Designing an antibody Fv against bacterial ribosomal protein bS18

The starting design is an antibody Fv that sits against the helices and neighboring loops of bS18, a protein of the small subunit of the bacterial ribosome. All structures and outcomes described here are computed predictions, not measurements.

Target sequence: MQKKRKPRKLPPVKTNDPFVKAGTQPTYKQPEELAPYLSDRGKIMPKSRTGLTAKTQRRLAREVKRARHLALLPFVSGQR

Starting design: VH: EVKLEESGGGLVQPGGSMKLSCVASGITFGLYAMSWVRQSPEKGLEWVAEIGKESTGGATHYAASVKGRFTISRDDSKSSVYLQMNNLRPEDTGIYYCTTGNRVLRALHYWGQGTSLTVSS VL: DIVLTQSPASLAVSLGQRATISCRASESLIKKGITLLNWFQQRPGQPPKLLIYAAAHLYSGVPARFSGSGSGTDFSLNIHPMEEDDTAMYFCQQSSDYPFTFGGGTKLEIK

Folding the sequences together gives this model.
């Protein structure tokens, strides 16, 4: 019998928005700044996991989609 | 500003044990995979271990040279990553850095200043 | 394990000229359409610092005189114009497959 567990549901992280603190916004031109907010499969993580403000979270989603279209970030993978 | 601070290094005899710690500040720690990389004059830079995000199960990976002797772990409530090192050998001597990464772009973004480990009689 | 071979081991370059450092991988570093080759700079007494990721993408805050190129197995780091502050060790590193591996390093200095 295999012993496999799904990841535990984690409590929401505290708000910590480095874009607001720096006076910047997420941009597709800096994919390394977007990547931490993606899951291992490349899905955009929910706001409860990212700790971003609502405004930054919406901007992140748009810029990640642009980065995927421009082949700067991978599309979501269902494989593995 | 992001800071990673390693601690726990020192002098230890062959066959001994040591635990390294790394505390992160200025980031949302749960967003990052964490790695240990060591450096010695003889072998240069050598990746040692990685632990994934807790939210995705915290999968671990090890270099063949340390597998079975070293254990990477994390405590996100303390923004910390650890490396338990058992059955130490002289070739484990070096400076140990903790680093951040992610599985999407797999780049090692932030680095600590390192902590020195010497394994010698 | 993927072996990364850097050349040259040591390089001296005059101020303002071009420095080129090569890295060859024992197998392709392309995974899911991303080329997983990184470049690091290490000045004496400091930890490595990320310069380039995904073979050619400049890391935030790194001067534009650094550039990366290559595909598959053959990669280059270029520095132009060479400045005094660029005296350092340079390492390539692959993250396409475990264990992640580093090149042996190239010492770059002013001629």
């Amino acid at each position: 019998m295999q012993k496999k567990r799904k990841p535990r549901k984690l409590p929401p992280v505290k708000t910590n928005d480095p874009f607001v603190k720096a006076g910047t916004q997420p941009t597709y031109k800096q994919p390394e700044e977007l990547a931490p907010y993606l899951s291992d499969r490349g899905k955009i993580m929910p706001k409860s996991r990212t700790g971003l403000t609502a405004k930054t979270q919406r901007r992140l989603a748009r810029e990640v989609k642009r980065a995927r279209h421009l082949a700067l970030l991978p599309f979501v993978s269902g494989q593995r | 500003e992001v800071k990673l601070e390693e601690s726990g290094g020192g002098l230890v005899q062959p066959g001994g044990s040591m635990k390294l710690s790394c505390v992160a500040s200025g980031i949302t720690f749960g967003l990052y995979a964490m790695s240990w990389v060591r450096q010695s004059p003889e072998k240069g830079l050598e990746w040692v271990a990685e632990i994934g995000k807790e939210s995705t199960g915290g999968a671990t990976h090890y270099a063949a040279s340390v597998k079975g002797r070293f254990t990477i772990s994390r405590d996100d409530s303390k923004s910390s990553v650890y490396l338990q090192m058992n059955n130490l050998r002289p070739e484990d001597t070096g400076i140990y850095y903790c680093t951040t990464g992610n599985r999407v772009l797999r780049a090692l973004h932030y680095w600590g200043q390192g902590t020195s480990l010497t394994v010698s009689s | 394990d993927i072996v990364l071979t850097q050349s040259p081991a040591s390089l001296a370059v005059s101020l303002g000229q071009r420095a080129t450092i090569s890295c060859r991988a024992s197998e392709s570093l392309i995974k899911k359409g991303i080329t997983l080759l990184n470049w690091f700079q290490q000045r004496p007494g400091q930890p490595p610092k990320l310069l380039i990721y995904a073979a050619a993408h400049l890391y935030s805050g790194v001067p534009a005189r650094f550039s990366g190129s290559g595909s598959g197995t053959d990669f280059s780091l270029n520095i132009h114009p060479m400045e005094e502050d660029d005296t350092a060790m340079y390492f390539c590193q692959q993250s396409s497959d475990y264990p992640f591996t580093f090149g042996g390093g190239t010492k770059l200095e002013i001629k």

Numbering runs sequentially along each chain. Binder residues are marked heavy or light, and residues with no chain name belong to the target.

The heavy chain supplies most of the interface. In CDR-H1, heavy T28 hydrogen-bonds to N16, heavy L31 rests against P36, Y37 and M45, and heavy Y32 also meets P36. In CDR-H2, heavy K53 hydrogen-bonds to the backbone of P36 and L38, heavy E54 pairs with R8 and touches L10, and heavy T56 hydrogen-bonds to D40. In CDR-H3, heavy N102 touches A35, heavy R103 lies against D40, heavy V104 meets L38 and P74, and heavy L105 sits among P31, E32, A35 and L73.

On the other chain, light I34 touches P74. Light Y53, a framework residue, lies over P31 and E32 and hydrogen-bonds to both the side chain and backbone of E32. Light Y59 and light S60 also contact that glutamate. Each step edits the best design so far.

1. The edit light I30L changes a CDR-L1 isoleucine that has no steady contact with the target. The prediction is about the same, and the starting design stays. The leucine makes no lasting contact either, so the target probably sees little difference between these similar side chains.

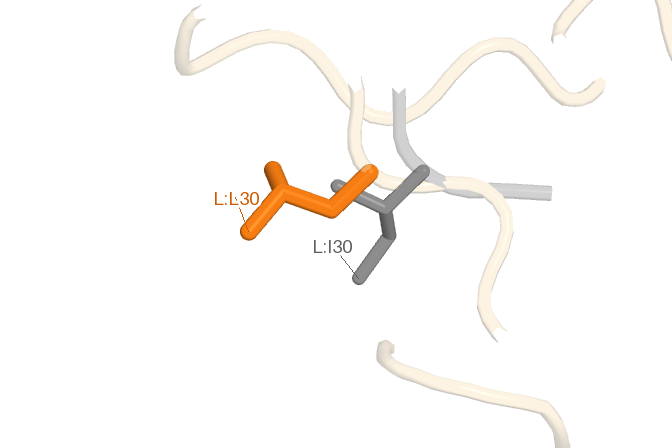
Light I30L, with the old side chain in gray and the new one in orange; target residues, blue in close-ups, are too distant to be drawn here. Each close-up shows one of several predicted models, with close polar atoms joined by dashes; some don't hold up in repeat predictions, and the text doesn't count them.

2. Light Y59F removes the hydroxyl from a CDR-L2 tyrosine that leans on target E32. It comes out level in the prediction and is not kept. Phenylalanine leans on E32 too, which suggests that the hydroxyl adds little.

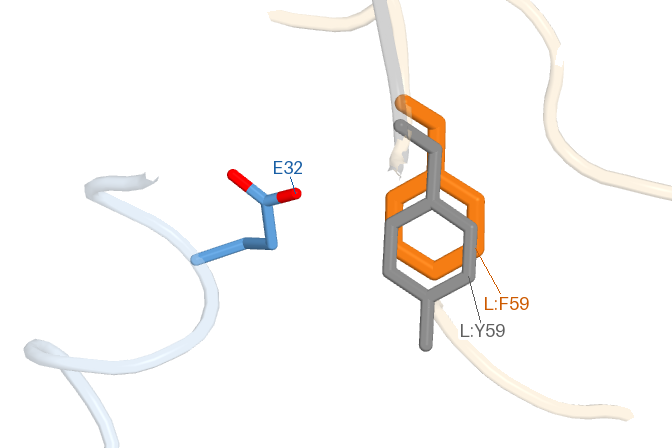
Light Y59F beside target E32.

3. Next door, light L58V shortens a leucine that only grazes target E32. The edit is computed to be neutral, so the starting design stands. Valine has no steady contact, while light S60 gains a hydrogen bond to Q30. These shifts seem either to matter little or to cancel.

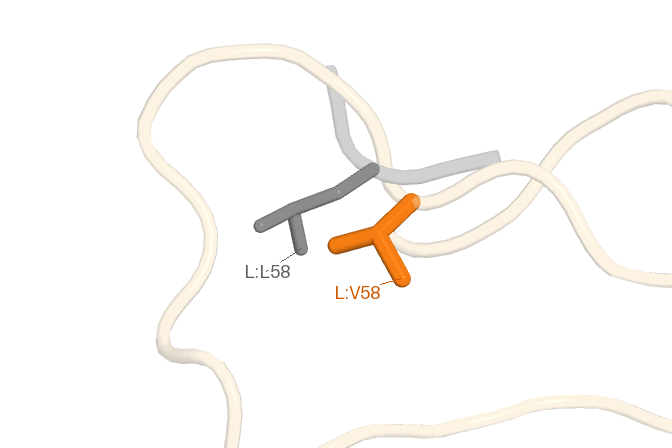
Light L58V, with no target residue near enough to draw.

4. Light I34F puts an aromatic ring in CDR-L1, where the isoleucine touches only target P74. This is computed to be favorable and becomes the best design so far. The phenylalanine lies along A71, L72, L73 and P74, and light S60 gains hydrogen bonds to Q30 and E33. The likely benefit is that a broad ring covers more of this nonpolar loop, shielding it from water.

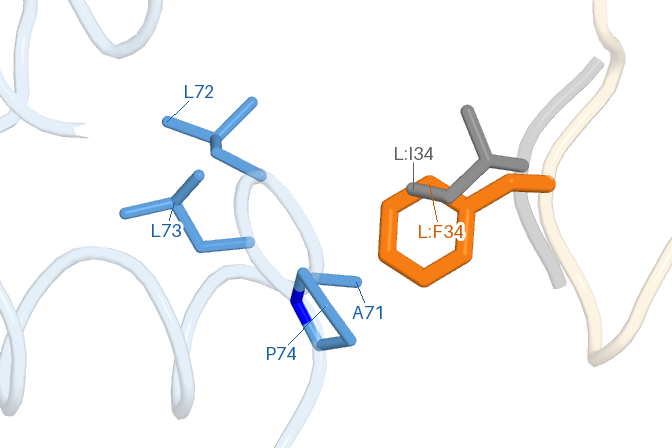
Light I34F with target A71, L72, L73 and P74.

5. Heavy R103Y replaces a CDR-H3 arginine that lies against target D40 and now also forms a salt bridge with it. The variant comes out behind in the prediction, and arginine stays. Tyrosine still touches D40, and the contact with A35 passes from heavy N102 to heavy V104. A neutral ring cannot complement the aspartate's negative charge, which probably explains the loss.

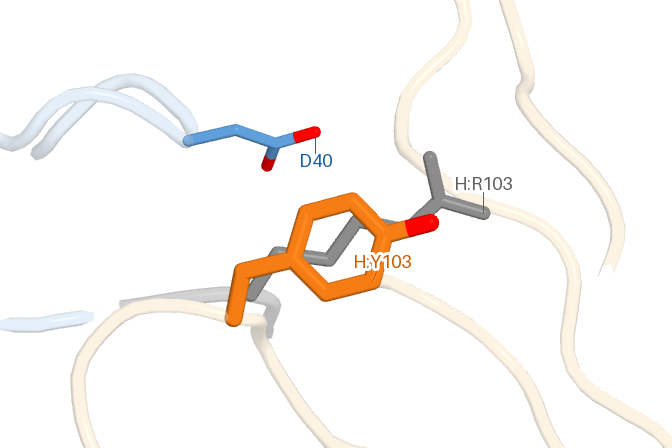
Heavy R103Y beside target D40.

6. Light F34L/Y53K changes both the ring on the target's A71 to P74 loop and the tyrosine hydrogen-bonded to E32. The pair is computed to be strongly unfavorable and is dropped. Leucine keeps L72, L73 and P74 but loses A71. Lysine touches P31 and E32 and makes a salt bridge with E32 in place of the tyrosine's hydrogen bonds, while light S60 loses its bonds to E32 and E33. A new charge pair evidently does not guarantee a gain, though the cost cannot be divided between the edits.

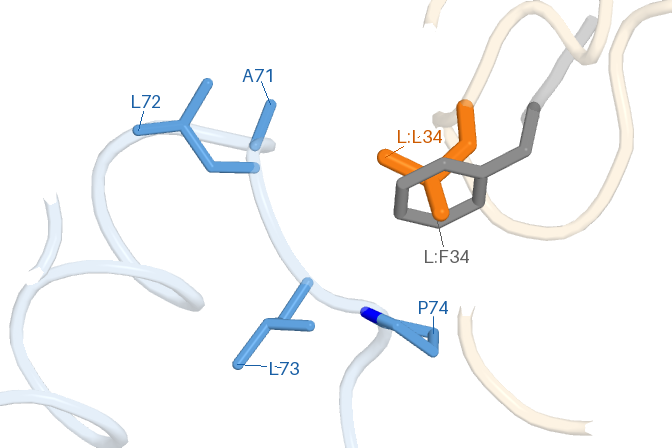
Light F34L with target A71, L72, L73 and P74.

7. This step combines heavy K53Y/light Y53F. The lysine hydrogen-bonds to the target backbone at P36 and L38, and the tyrosine to E32. The design comes out far behind in the prediction and is set aside. Heavy Y53 retains only the bond to L38, and light F53 covers P31 and E32 without hydrogen bonding. Heavy T56 also loses its bond to D40, and light S60 its bond to E33. Lost polar contacts are a plausible cause, with either edit or both responsible.

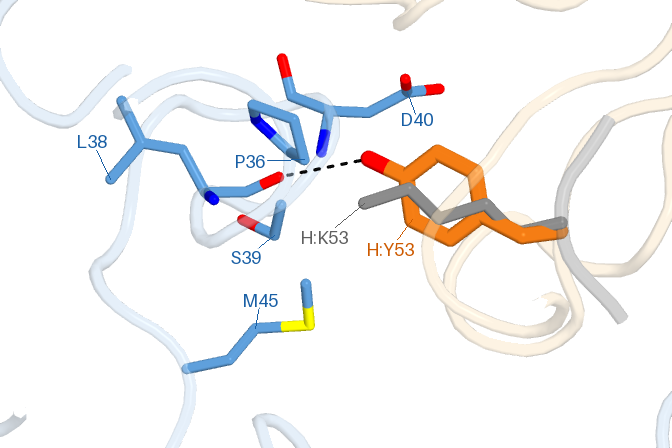
Heavy K53Y with target P36, L38, S39, D40 and M45.

8. Light Y59K places a positive charge where the tyrosine leans on target E32. The prediction hardly moves, and the edit is not carried forward. Lysine touches E32 but forms no salt bridge. Since tyrosine, phenylalanine and lysine fare alike, this position appears tolerant.

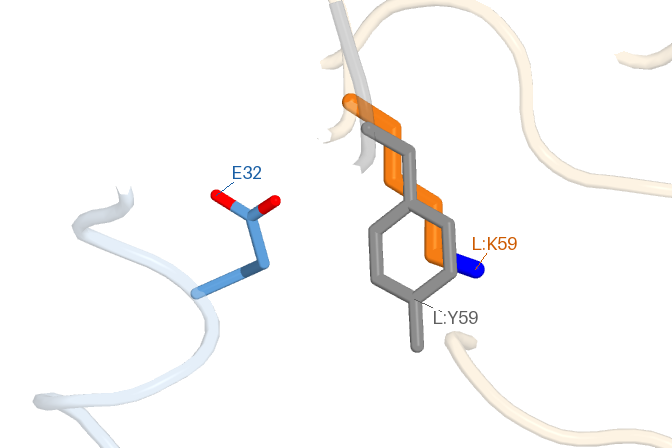
Light Y59K beside target E32.

9. Light F34L/Y59F alters the ring along target A71 to P74 and the tyrosine next to E32. Together they are computed to be unfavorable, and neither is kept. Light F59 still meets E32, but light L34 only brushes A71, L72 and P74. Because light Y59F alone is neutral in step 2, reduced coverage of the loop is the likelier cause.

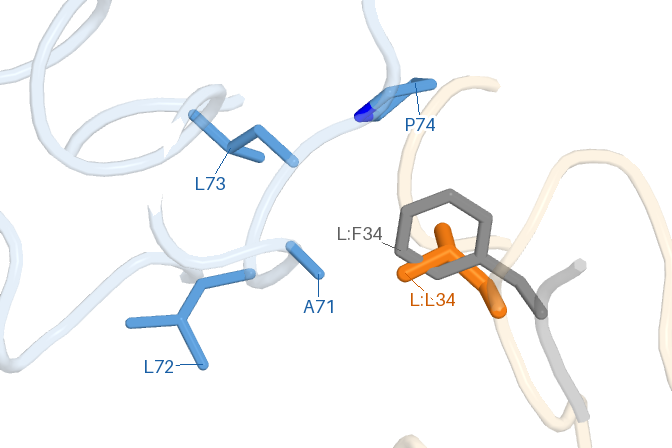
Light F34L beside the target loop from A71 to P74.

10. Heavy R103L/light F34L puts leucines in place of the arginine paired with target D40 and the phenylalanine on the nonpolar loop. This comes out behind in the prediction, leaving the best design so far unchanged. Heavy L103 touches D40 without a salt bridge, and light L34 skims the loop. Both losses echo earlier steps, and either could contribute.

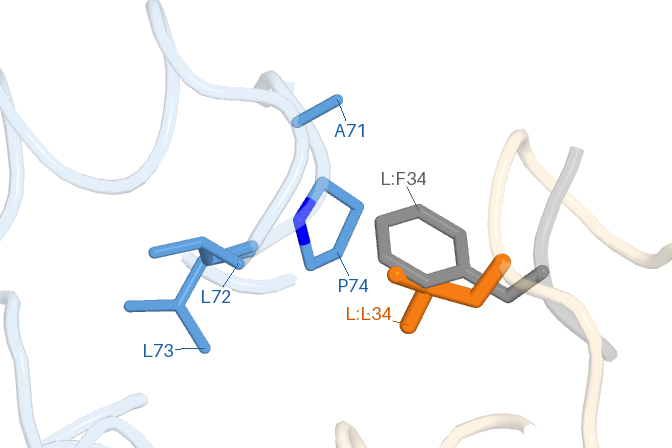
Light F34L near target A71, L72, L73 and P74.

11. Heavy L105F enlarges the CDR-H3 leucine that sits among target P31, E32, A35 and L73. The edit is computed to be unfavorable, so leucine remains. The ring loses A35, which heavy V104 picks up. Heavy N102 gains a hydrogen bond to E32, but light Y53 loses its bond to that side chain, and light S60 loses those to Q30 and E32. The extra bulk may unsettle a spot where both chains converge.

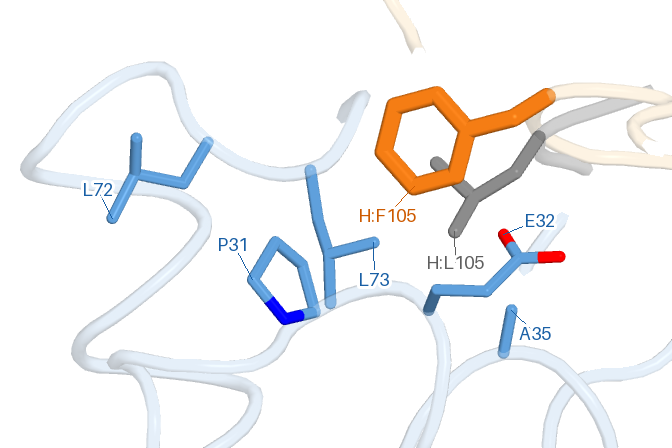
Heavy L105F among target P31, E32, A35, L72 and L73.

12. Heavy T28P/light F34L changes a threonine that touches target V13 and hydrogen-bonds to N16, along with the ring on A71 to P74. In the prediction the pair comes out behind, and it is discarded. Proline, which has no hydrogen-bond donor, makes no steady contact, and the leucine reaches only P74. Thinner contact at both sites probably contributes, but the proline's own effect is not isolated.

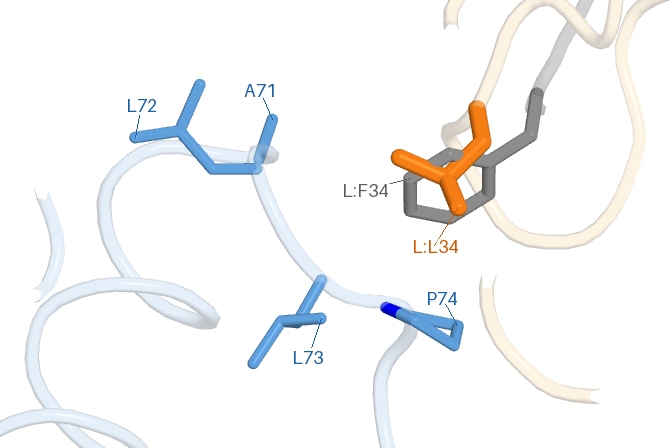
Light F34L with the target stretch A71 to P74.

13. Heavy T56S removes a methyl group from the CDR-H2 threonine that touches and hydrogen-bonds to target D40. It comes out ahead in the prediction and joins light I34F in the best design so far. Serine stays against D40 but bonds to its backbone instead, and the backbone of heavy K53 gains a hydrogen bond to D40. The smaller side chain may let the loop settle more comfortably around the aspartate.

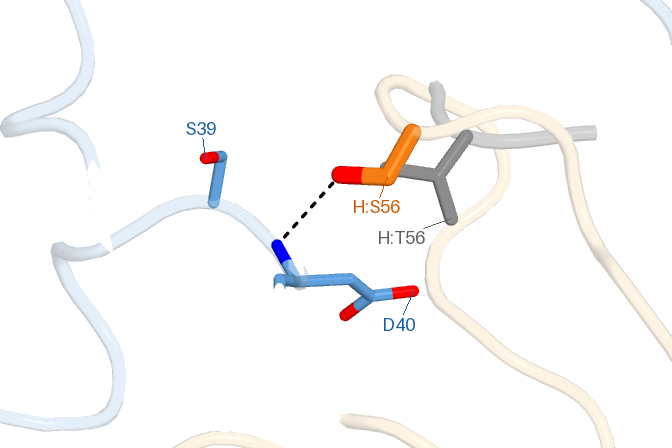
Heavy T56S with target S39 and D40.

14. Heavy K53D/light Y53T replaces the lysine that engages target P36, L38 and D40, and the tyrosine on E32. The combination is computed to be strongly unfavorable and is not kept. Aspartate merely grazes M45, threonine has no steady contact, heavy S56 lets go of D40, and heavy L31 loses P36. Both new side chains are probably too short for the old contacts, and the aspartate may also be repelled by D40.

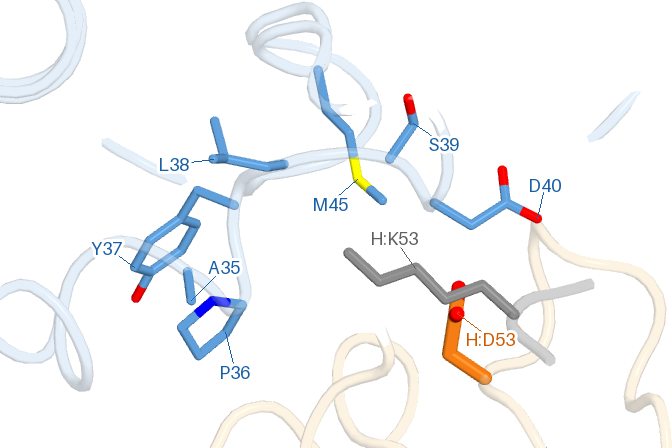
Heavy K53D with target A35 through D40 and M45.

15. In heavy L31P/light K32Q, the leucine being replaced rests on target P36, Y37 and M45, while the lysine only brushes S77. The result comes out far behind in the prediction, and both edits are dropped. Proline keeps P36 and Y37 but loses M45, glutamine brushes S77 and Q79, and heavy K53 loses its backbone bond to D40. Proline's shorter reach and constrained backbone make it the likelier culprit, although neither edit is tested alone.

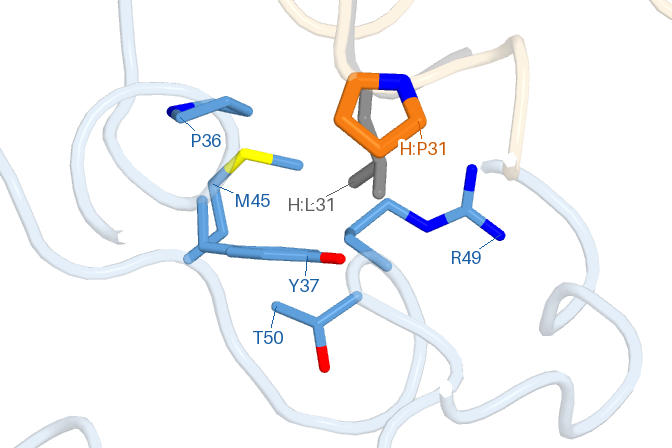
Heavy L31P with target P36, Y37, M45, R49 and T50.

16. Heavy K53R keeps the positive charge of the lysine that bonds to the target backbone at P36 and L38 and contacts D40. It is computed to make little difference, so lysine stays. Arginine preserves the bonds to P36 and L38, touches S39 and forms a salt bridge with D40. Meanwhile heavy L31 loses M45, and heavy S56 switches from the backbone of D40 to its side chain. Gains and losses appear to balance.

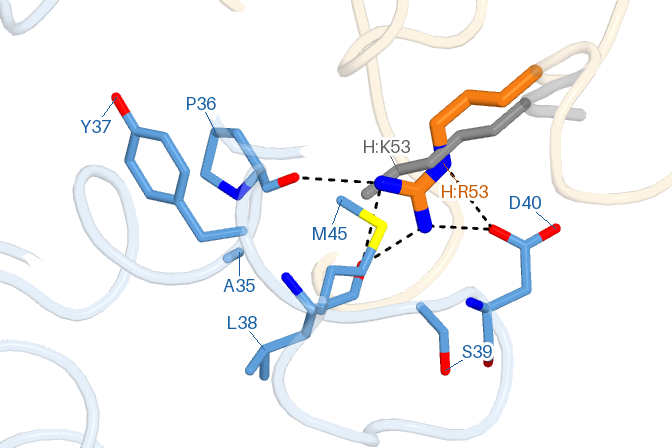
Heavy K53R with target A35 through D40 and M45.

17. Light Y53E puts an acid in place of the tyrosine that lies on target E32 and hydrogen-bonds to it. This single edit is computed to be strongly unfavorable and is rejected. The tyrosine's contacts vanish, and the new glutamate sits close to the like charge of E32. Heavy K53 and heavy S56 also lose hydrogen bonds to D40. Repulsion probably compounds the loss of the tyrosine, whose replacement also accompanies the large setbacks of steps 6, 7 and 14.

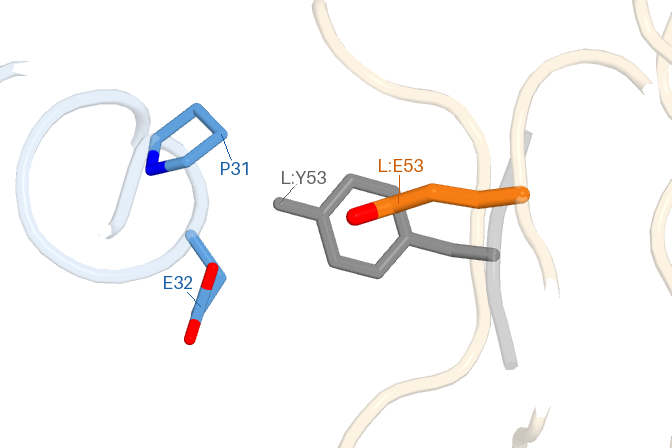
Light Y53E with target P31 and E32.

18. Light K31Y/H57N changes a CDR-L1 lysine with no steady target contact and a CDR-L2 histidine that rests on P31. The pair comes out ahead in the prediction and is carried forward. The tyrosine makes no lasting contact and the asparagine only grazes P31, so their own contacts do not explain the gain. Elsewhere, heavy N102 and the backbone of heavy A107 gain hydrogen bonds to E32, while light Y53 loses its bond to the E32 side chain and heavy K53 its bond to D40. A better fit of CDR-H3 around E32 is a possible reason, but neither edit can be credited alone.

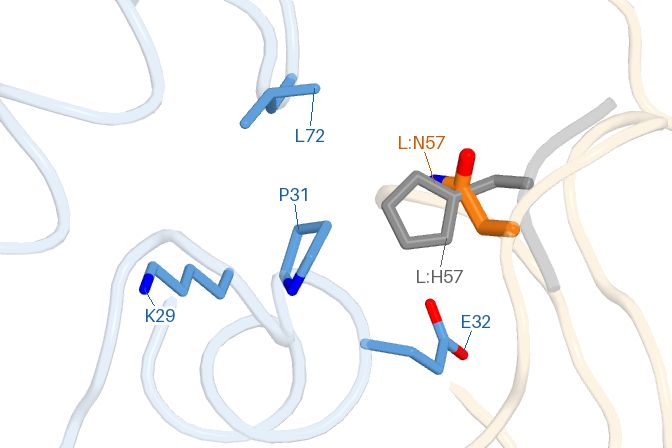
Light H57N with target K29, P31, E32 and L72.

The best design overall carries heavy T56S and light K31Y/I34F/H57N. It comes out far ahead of the starting design in the prediction, and its interface is modelled with confidence.

Final design: VH: EVKLEESGGGLVQPGGSMKLSCVASGITFGLYAMSWVRQSPEKGLEWVAEIGKESSGGATHYAASVKGRFTISRDDSKSSVYLQMNNLRPEDTGIYYCTTGNRVLRALHYWGQGTSLTVSS VL: DIVLTQSPASLAVSLGQRATISCRASESLIYKGFTLLNWFQQRPGQPPKLLIYAAANLYSGVPARFSGSGSGTDFSLNIHPMEEDDTAMYFCQQSSDYPFTFGGGTKLEIK

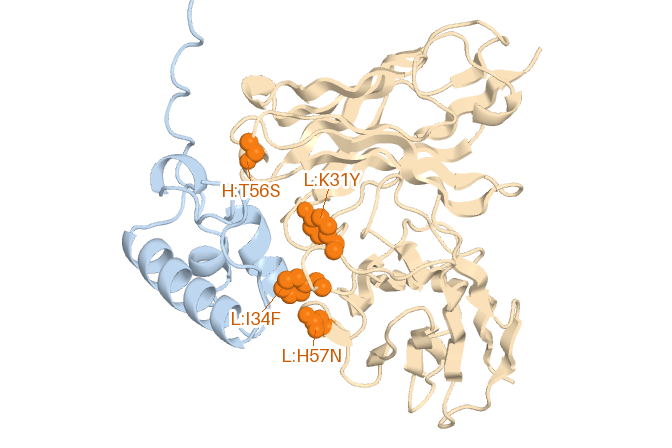
The final complex, with the target in pale blue, the binder in pale orange and the side chains that differ from the start as orange spheres.

On this target, the predictions favor nonpolar side chains sized to each patch. At light 34, phenylalanine covers the A71 to P74 loop more fully than isoleucine or leucine. At heavy 105, leucine is preferred to the bulkier phenylalanine, with heavy V104 alongside on A35, L38 and P74. Leucine at heavy 31 spans P36, Y37 and M45, and threonine at heavy 28 adds a hydrogen bond to N16. Designs with proline at either CDR-H1 position fall behind, though each carries another edit too.

Around the target's acidic residues, the predictions favor hydrogen-bond donors and well-placed positive charge. The region of D40 suits arginine at heavy 103, a small serine at heavy 56, and lysine or arginine at heavy 53 to reach the backbone of P36 and L38. E32 suits tyrosine at light 53, supported by hydrogen bonds from heavy N102, heavy A107 and heavy H109. Light 30, 58 and 59 tolerate the edits tried. Above all, the predictions favor keeping the framework tyrosine at light 53 and avoiding acidic side chains next to E32, and probably next to D40 as well.